# Side-chain recognition between a nanobody and a CARD domain-containing protein

The site on this target, a CARD domain-containing protein from Boreoeutheria, posed a problem of mixed chemistry. Its helices placed acidic side chains beside hydrophobic ones, next to a long, proline-rich loop. A binder had to cover nonpolar surface while compensating any polar groups it removed from water.

Target sequence: MADKILKDRRRLFVSSVSPGTLSSLLDELLDKKVLNQEEMERVRCENATTMDKARALIDSIIRKGPQACQILIAFICAEDSFLAEKLELSGPPSGSQLNTDSEAAPLPAPGGGHHGRHSGQL

Starting nanobody sequence: QVQLVESGGGVVQPGRSLRLSCAASGFTLDDYASGWYRQAPGKQRELVASISAKSRATNYADSVKGRFTISRDNSKNTMYLQMNSLKPEDTAVYYCATRVMPPLLGEYFWGQGTQVTVSS

Backbone model:
């Protein structure tokens, strides 16, 4: 479950997220209405440091449940592949699919379909 | 249908430059986070550069910062890696990759890789 994954990675997220990535995540979460304006302002304005903002953000998303957690994970992966790799949210960095098959699999249906998109659009 | 094709690898002397290309077909590259990975003999594959969906941000491994530049040309549906001031430790097979599934399902599309060899 996405909420358990974020709970398990909470400490590492807080210590690793850059101010730029955090700002972008807040903007995307507001745009997708996972956070409302008051919630986003609380994170930005009531916390002095990047780490405190990151704590407030991830705890707010965890409290919102598994669907919100999945959206945050998708945005992390779309915005900052290095952070996603560090948090072990990416697929295998060893490229196991490459070792057995050099051709890429077909993408999901246009418009996102049932398969979900890479998170840049979520 | 979905395909990533790398090109631009080769053998070069230290201090020289190479530009790798990754042409995508079957999907719009700009809709997804993409990156360049490399794998040297006897080492784990590592992410060296990434570009976010819609090209909002780029990120680099510490070992290549200031020397490598990732970019995307949406009119050609192509991602690039400009590699300047190449060092022998940059010798590796370089792969382009794009993530098209939820990250927890672990799916990337990968190219076949292109060899970069930096030696005198």
């Amino acid at each position: 479950m996405a909420d358990k994954i974020l709970k398990d990675r909470r400490r590492l997220f807080v210590s690793s997220v850059s101010p730029g990535t955090l700002s972008s995540l807040l903007d995307e979460l507001l745009d997708k209405k996972v956070l409302n304006q008051e919630e986003m302002e609380r994170v930005r304005c009531e916390n002095a440091t990047t780490m405190d903002k990151a704590r407030a953000l991830i705890d707010s998303i965890i409290r919102k449940g598994p669907q919100a957690c999945q959206i945050l994970i998708a945005f992390i992966c779309a915005e900052d592949s290095f952070l996603a790799e560090k948090l072990e949210l990416s697929g295998p960095p060893s490229g196991s699919q490459l070792n057995t098959d050099s051709e890429a699999a077909p993408l999901p249906a246009p418009g996102g379909g049932h398969h979900g998109r890479h998170s840049g659009q979520l | 249908q979905v395909q990533l094709v790398e090109s631009g690898g080769g053998v070069v002397q230290p201090g020289r430059s190479l530009r790798l290309s990754c042409a995508a077909s079957g999907f719009t590259l700009d809709d997804y986070a993409s990156g360049w990975y490399r794998q040297a003999p006897g080492k784990q594959r590592e992410l060296v550069a990434s570009i976010s969906a819609k090209s909002r941000a780029t990120n680099y491994a510490d070992s290549v910062k200031g020397r490598f530049t990732i970019s995307r040309d949406n009119s050609k549906n192509t991602m690039y890696l400009q590699m300047n001031s190449l060092k022998p430790e940059d010798t590796a097979v370089y792969y382009c990759a794009t993530r098209v599934m939820p990250p927890l399902l672990g799916e990337y599309f990968w190219g076949q890789g292109t060899q970069v060899t930096v030696s005198s």

All structures and binding effects were computed, and none was tested by experiment. Residues are numbered sequentially along each chain, without an antibody numbering scheme, and every substitution was in the binder.

## Design 1. Positions 53 and 99

The first design combined A to R at position 53, in CDR2, with R to K at position 99, in CDR3. Binder A53 had grazed target A78, while binder R99 had lain against target C77 and S90, hydrogen-bonding to S90 and the C77 backbone. The model suggested that the pair left affinity lower than before.

No reliable binding geometry emerged, and the starting design was retained. Crowding at position 53 or lysine's shorter reach could have been responsible, but the effects were not separable.

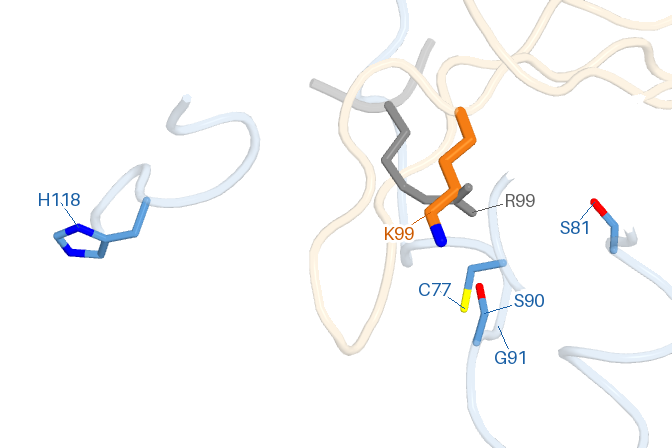
R to K at position 99, with the old side chain gray, the new one orange, and target residues including C77, S81 and S90 blue. Here and below, any dashes link polar atoms that lie close in one sampled model; the description keeps to bonds found in a majority of the models.

## Design 2. Position 100

V to L at position 100 lengthened a CDR3 side chain that had rested on target L107. When it came to this substitution, predicted binding stayed about where it was.

The leucine found no steady partner, the binder shifted, and its Y108 lost a hydrogen bond to target E85. The contacts did not explain why these losses cost so little. The starting design remained the reference.

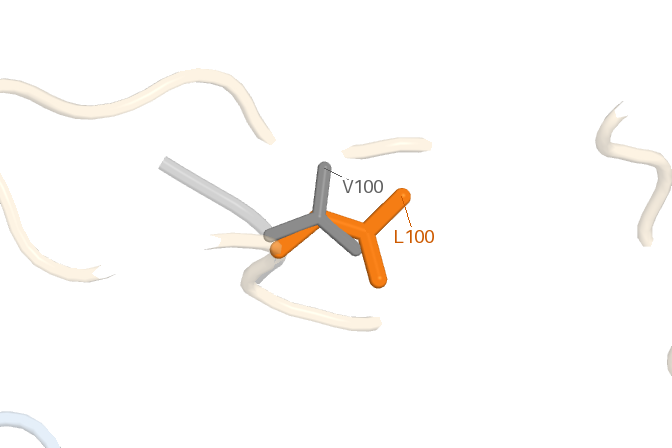
V to L at position 100, with the old binder overlaid on the new pose and no target residue near enough to draw.

## Design 3. Position 103

P to G at position 103 removed a CDR3 ring that had contacted target I73. In this variant, the binder's modeled hold on the target was stronger.

Glycine only brushed target Q70, but the binder settled differently, bringing its Y32 against target P110 and its M101 against target C77 and G111. Releasing proline's backbone constraint probably let other residues fit better. The substitution was carried forward.

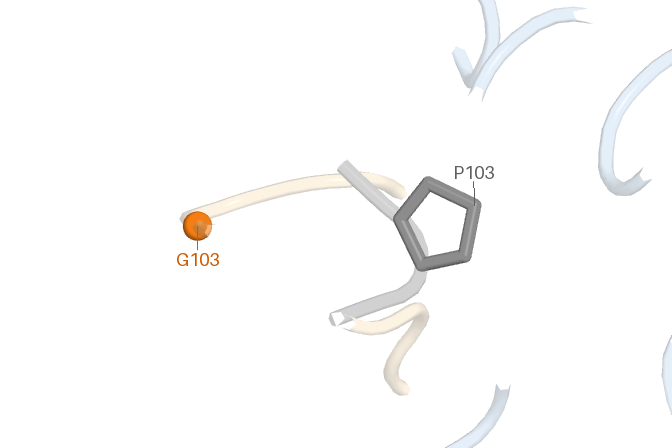
P to G at position 103, with the old binder superimposed on the new pose and no target residue within drawing range.

## Design 4. Positions 27 and 106

F to V at position 27, in CDR1, accompanied G to R at position 106, in CDR3. The phenylalanine had touched target L107, and the glycine had formed backbone-to-backbone hydrogen bonds with target L89 and G91. Set against the best design so far, this variant was a weaker predicted binder.

It could not be placed on the target with confidence and was dropped. Either a smaller hydrophobic group or a bulky side chain at the backbone pairing might have caused the decline.

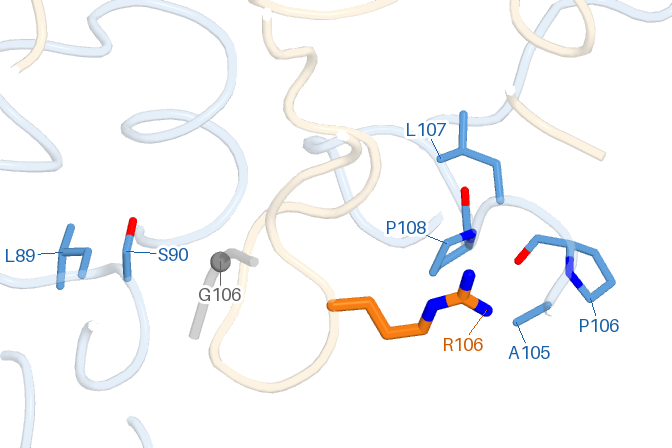
G to R at position 106, with the variant overlaid on the earlier pose near target L89, S90 and L107.

## Design 5. Position 105

L to E at position 105 put a carboxylate where a CDR3 leucine had met target I5 and L89. For this substitution, the computed binding verdict was unfavorable.

Glutamate made no lasting contact. In the shifted complex, binder Y32 left target L107 and P110, binder R99 traded packing against target S81 for S90, and binder P102 reached target A74. A charge was probably ill suited to the hydrophobic patch, and leucine stayed.

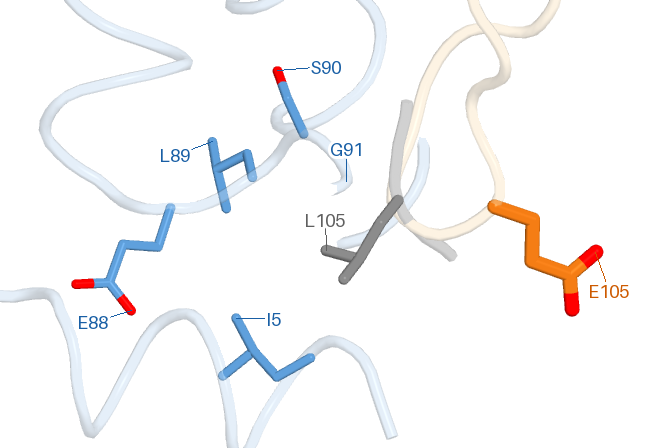
L to E at position 105, beside target I5, E88 and L89.

## Design 6. Position 99

R to L at position 99 replaced the CDR3 arginine, which now touched target C77 and S81 and hydrogen-bonded to target S90. The model suggested that this left affinity higher than before.

Leucine nestled against target C77 and S90. Binder R56 gained a salt bridge to target E28, while binder Y37 and Y108 lost hydrogen bonds to target E85. A compact, neutral side chain may have been easier to bury here than a charged one. The leucine was kept.

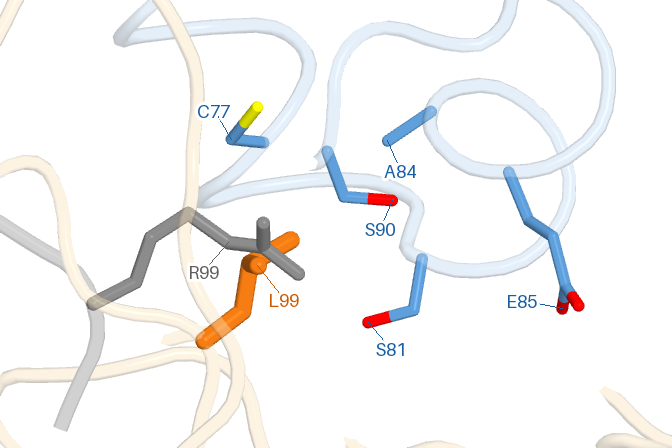
R to L at position 99, among target C77, S81, E85 and S90.

## Design 7. Position 108

Y to H at position 108 exchanged a CDR3 ring that had both leaned on target S90 and hydrogen-bonded to it. With this substitution, predicted binding got better.

Histidine hydrogen-bonded to the backbone of target G91 instead. Its smaller ring may have placed a polar atom at a more suitable distance from the target loop. This became the best design so far.

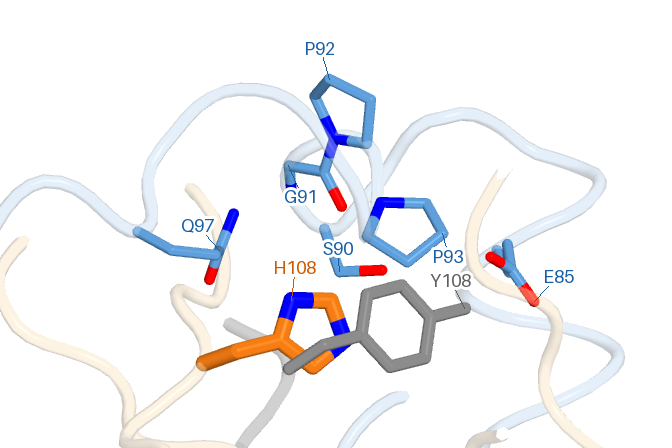
Y to H at position 108, near target S90, G91 and P93.

## Design 8. Position 106

G to R at position 106 was next made alone, at the CDR3 glycine whose backbone paired with target L89 and G91. In this variant, the binder's computed hold was far weaker.

The model gave no dependable arrangement of the complex. Close backbone pairing probably required glycine's small size or conformational freedom, a reading also consistent with design 4. Glycine was retained.

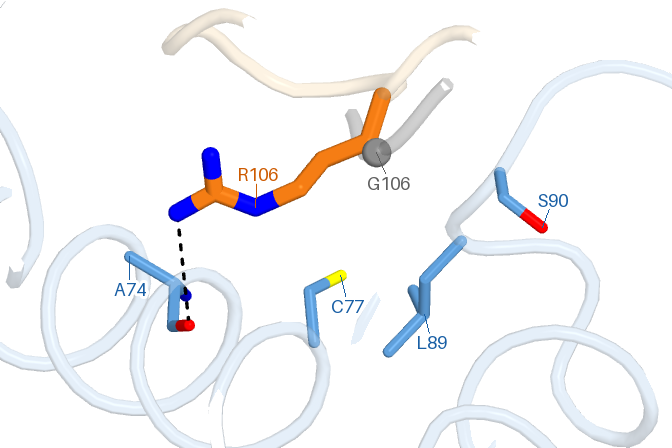
G to R at position 106, with target A74, C77, L89 and S90.

## Design 9. Position 50

S to V at position 50 introduced a branched side chain where a CDR2 serine had adjoined target F82. Set against the best design so far, the variant was predicted to be a much weaker binder.

Its placement was uncertain, so contacts could not establish the cause. Although valine often suits an aromatic neighbor, there may have been too little room here. Serine stayed.

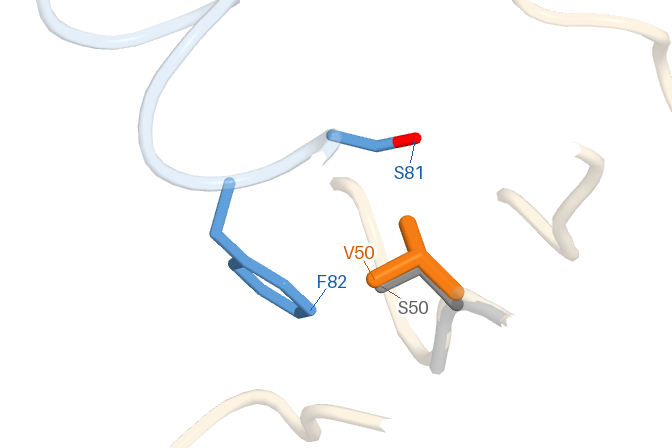
S to V at position 50, with the variant overlaid on the earlier pose beside target S81 and F82.

## Design 10. Position 100

V to M at position 100 placed a flexible chain where the CDR3 valine had contacted target L107 and P108. Here the predicted binding verdict was roughly neutral.

Methionine had no persistent partner, and as the binder moved, its Y32 left target A109 and P110. As with leucine earlier, extra length seemed to offer nothing, and valine was kept.

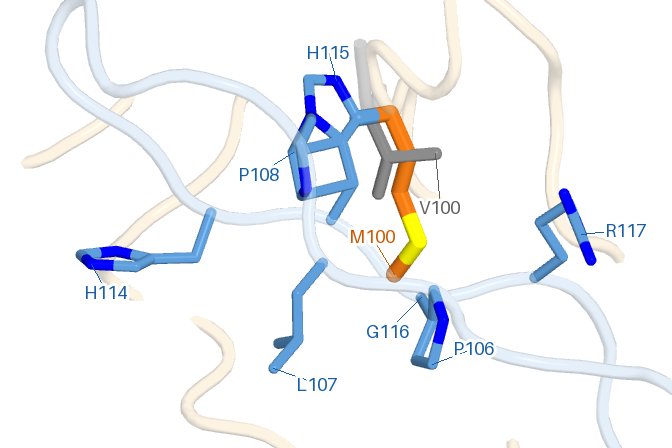
V to M at position 100, near target P106, L107 and P108.

## Design 11. Position 109

F to Y at position 109 added a hydroxyl to a CDR3 ring that had no steady target contact at this stage. The model suggested that affinity remained about where it was.

Tyrosine met target L107, and binder Y32 gained a hydrogen bond to the backbone of target P108. Such contacts with a possibly mobile loop may have been worth little. The substitution was not adopted.

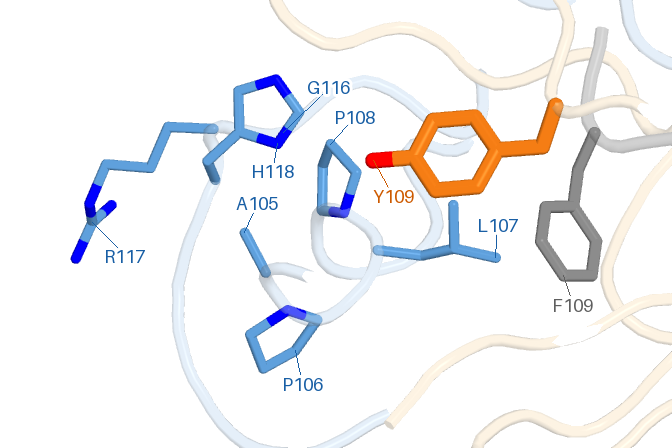
F to Y at position 109, alongside target P106, L107 and P108.

## Design 12. Position 32

Y to L at position 32 removed a CDR1 ring that had lain along target L107, A109 and P110. When it came to this change, computed binding stayed much the same.

The binder shifted, and leucine held no stable contact, suggesting that the ring's packing on this loop was dispensable. With no gain predicted, tyrosine remained.

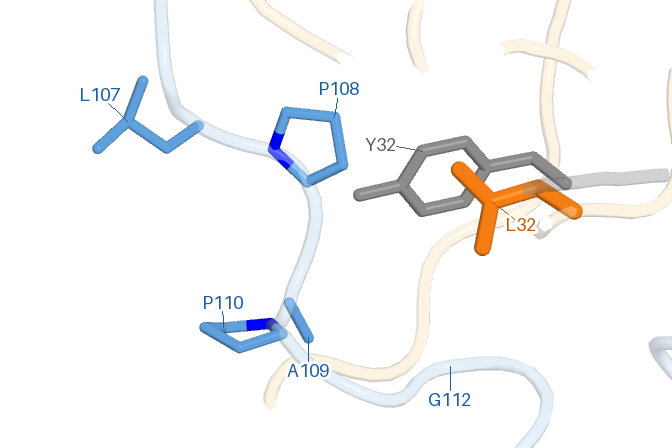
Y to L at position 32, near target L107, A109 and P110.

## Design 13. Positions 57 and 102

A to Q at position 57, in CDR2, was paired with P to R at position 102, in CDR3. The alanine had scarcely reached target E79, and the proline had rested on target P108. In this variant, the binder's predicted hold was stronger.

Glutamine hydrogen-bonded to target T21 and the backbone of target E79, whereas arginine only skimmed target A105. The binder also shifted, and its Y32 bonded to the backbone of target P108. The amide's reach offered a plausible explanation, but replacing proline could also have helped. Both substitutions were carried forward.

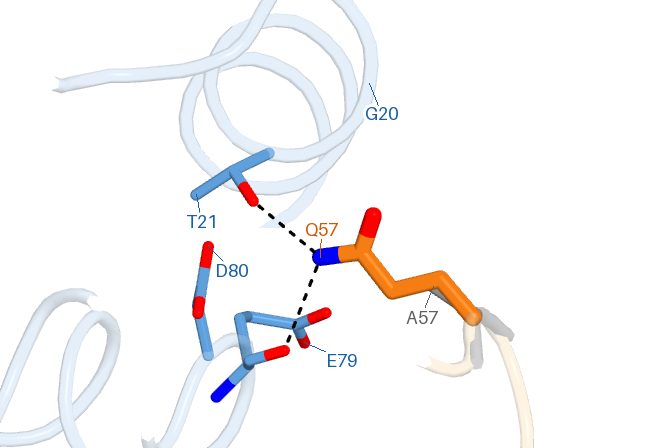
A to Q at position 57, with target G20, T21, E79 and D80.

## Design 14. Positions 101 and 108

M to E at position 101 and H to Y at position 108 both altered CDR3. Methionine had covered target A74 and C77, while histidine had touched target P93 and bonded to the backbone of target G91. Against the best design so far, this variant was a far weaker binder in the model.

Glutamate kept only target A74, and tyrosine lay against target S90. In the shifted pose, binder G103 and L104 gained contacts with target Q70 and A2, respectively, while binder F109 lost target L107. Charge on a nonpolar patch and reversal of design 7 may both have contributed. Neither substitution was kept.

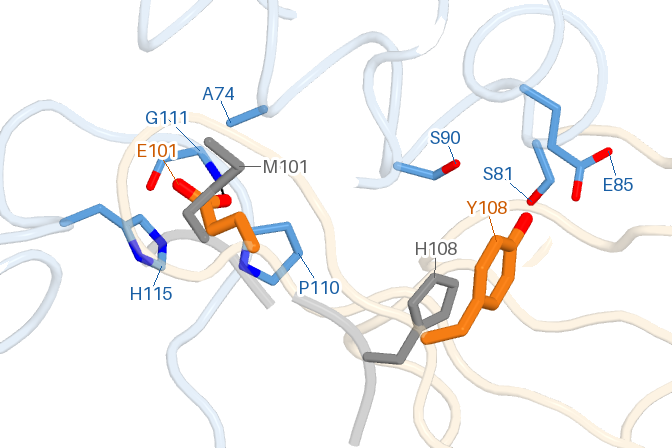
M to E at position 101 and H to Y at position 108, with target A74, S81, E85 and S90.

## Design 15. Position 59

N to L at position 59 replaced a CDR2 amide beside target F82 with a similarly sized hydrocarbon. For this substitution, the modeled binding verdict was essentially neutral.

Leucine contacted target D80 as well as F82, but binder Q57 lost its hydrogen bond to the backbone of target E79. Gain and loss may have canceled, and asparagine stayed.

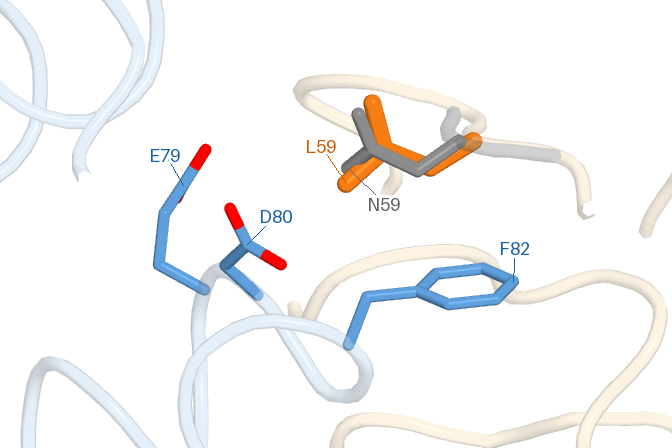
N to L at position 59, beside target E79, D80 and F82.

## Design 16. Positions 57 and 101

Q to N at position 57 and M to L at position 101 shortened side chains in CDR2 and CDR3. Glutamine had bonded to target T21 and the E79 backbone, and methionine had contacted target A74 and C77. The model suggested that the pair left affinity lower than before.

Asparagine bonded to target S24 and E79, while leucine kept methionine's partners. Binder F27 and V100 lost target L107, and binder Y32 lost its bond to target P108. Shorter reach at either position may have disturbed the wider fit. The pair was set aside.

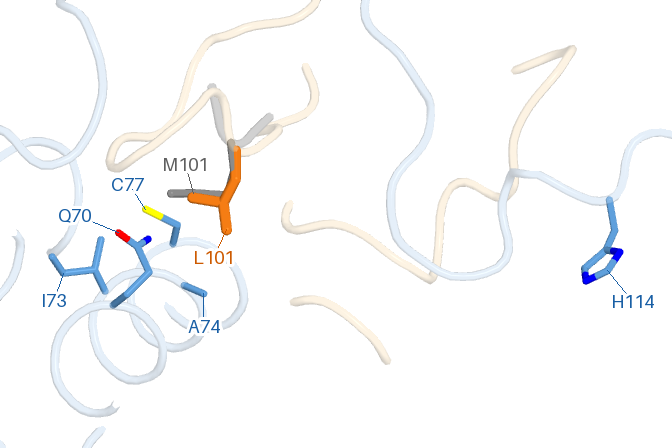
M to L at position 101, near target I73, A74 and C77.

## What the target asked of a binder

Design 13 was the best overall, with far better predicted binding than the start. It carried A to Q at position 57, R to L at position 99, P to R at position 102, P to G at position 103 and Y to H at position 108.

Final nanobody sequence: QVQLVESGGGVVQPGRSLRLSCAASGFTLDDYASGWYRQAPGKQRELVASISAKSRQTNYADSVKGRFTISRDNSKNTMYLQMNSLKPEDTAVYYCATLVMRGLLGEHFWGQGTQVTVSS

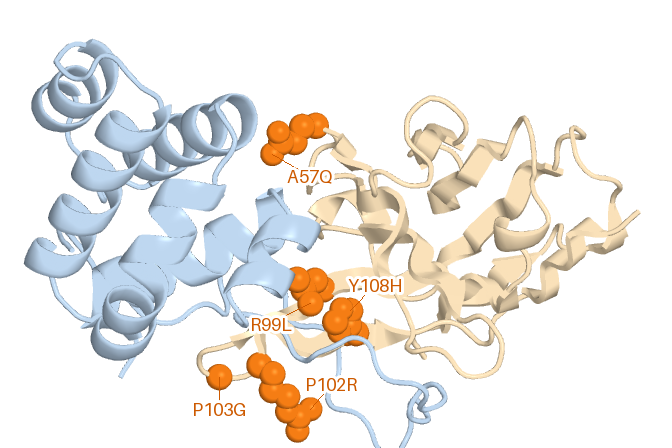
The final complex, with the target pale blue, the binder pale orange and side chains that differ from the start as orange spheres.

The predictions favored nonpolar CDR3 side chains, with binder L99 and M101 around target C77 and binder L105 against target I5 and L89. In the same binder loop, they favored glycine over proline at 103, glycine at 106 for backbone pairing, and histidine over tyrosine at 108 beside target G91. In CDR2, they favored a small serine at 50 against target F82 and a long amide at 57, although the latter's gain was seen only together with binder R102. Binder R56 paired with target E28 and E79, and framework residues covered target F82 and P93, but these binder positions were never varied.

The substitutions tried at binder positions 32, 59, 100 and 109 made little predicted difference. The predictions argued against bulk at 106, branching at 50, and negative charge at 105 and, less certainly, at 101.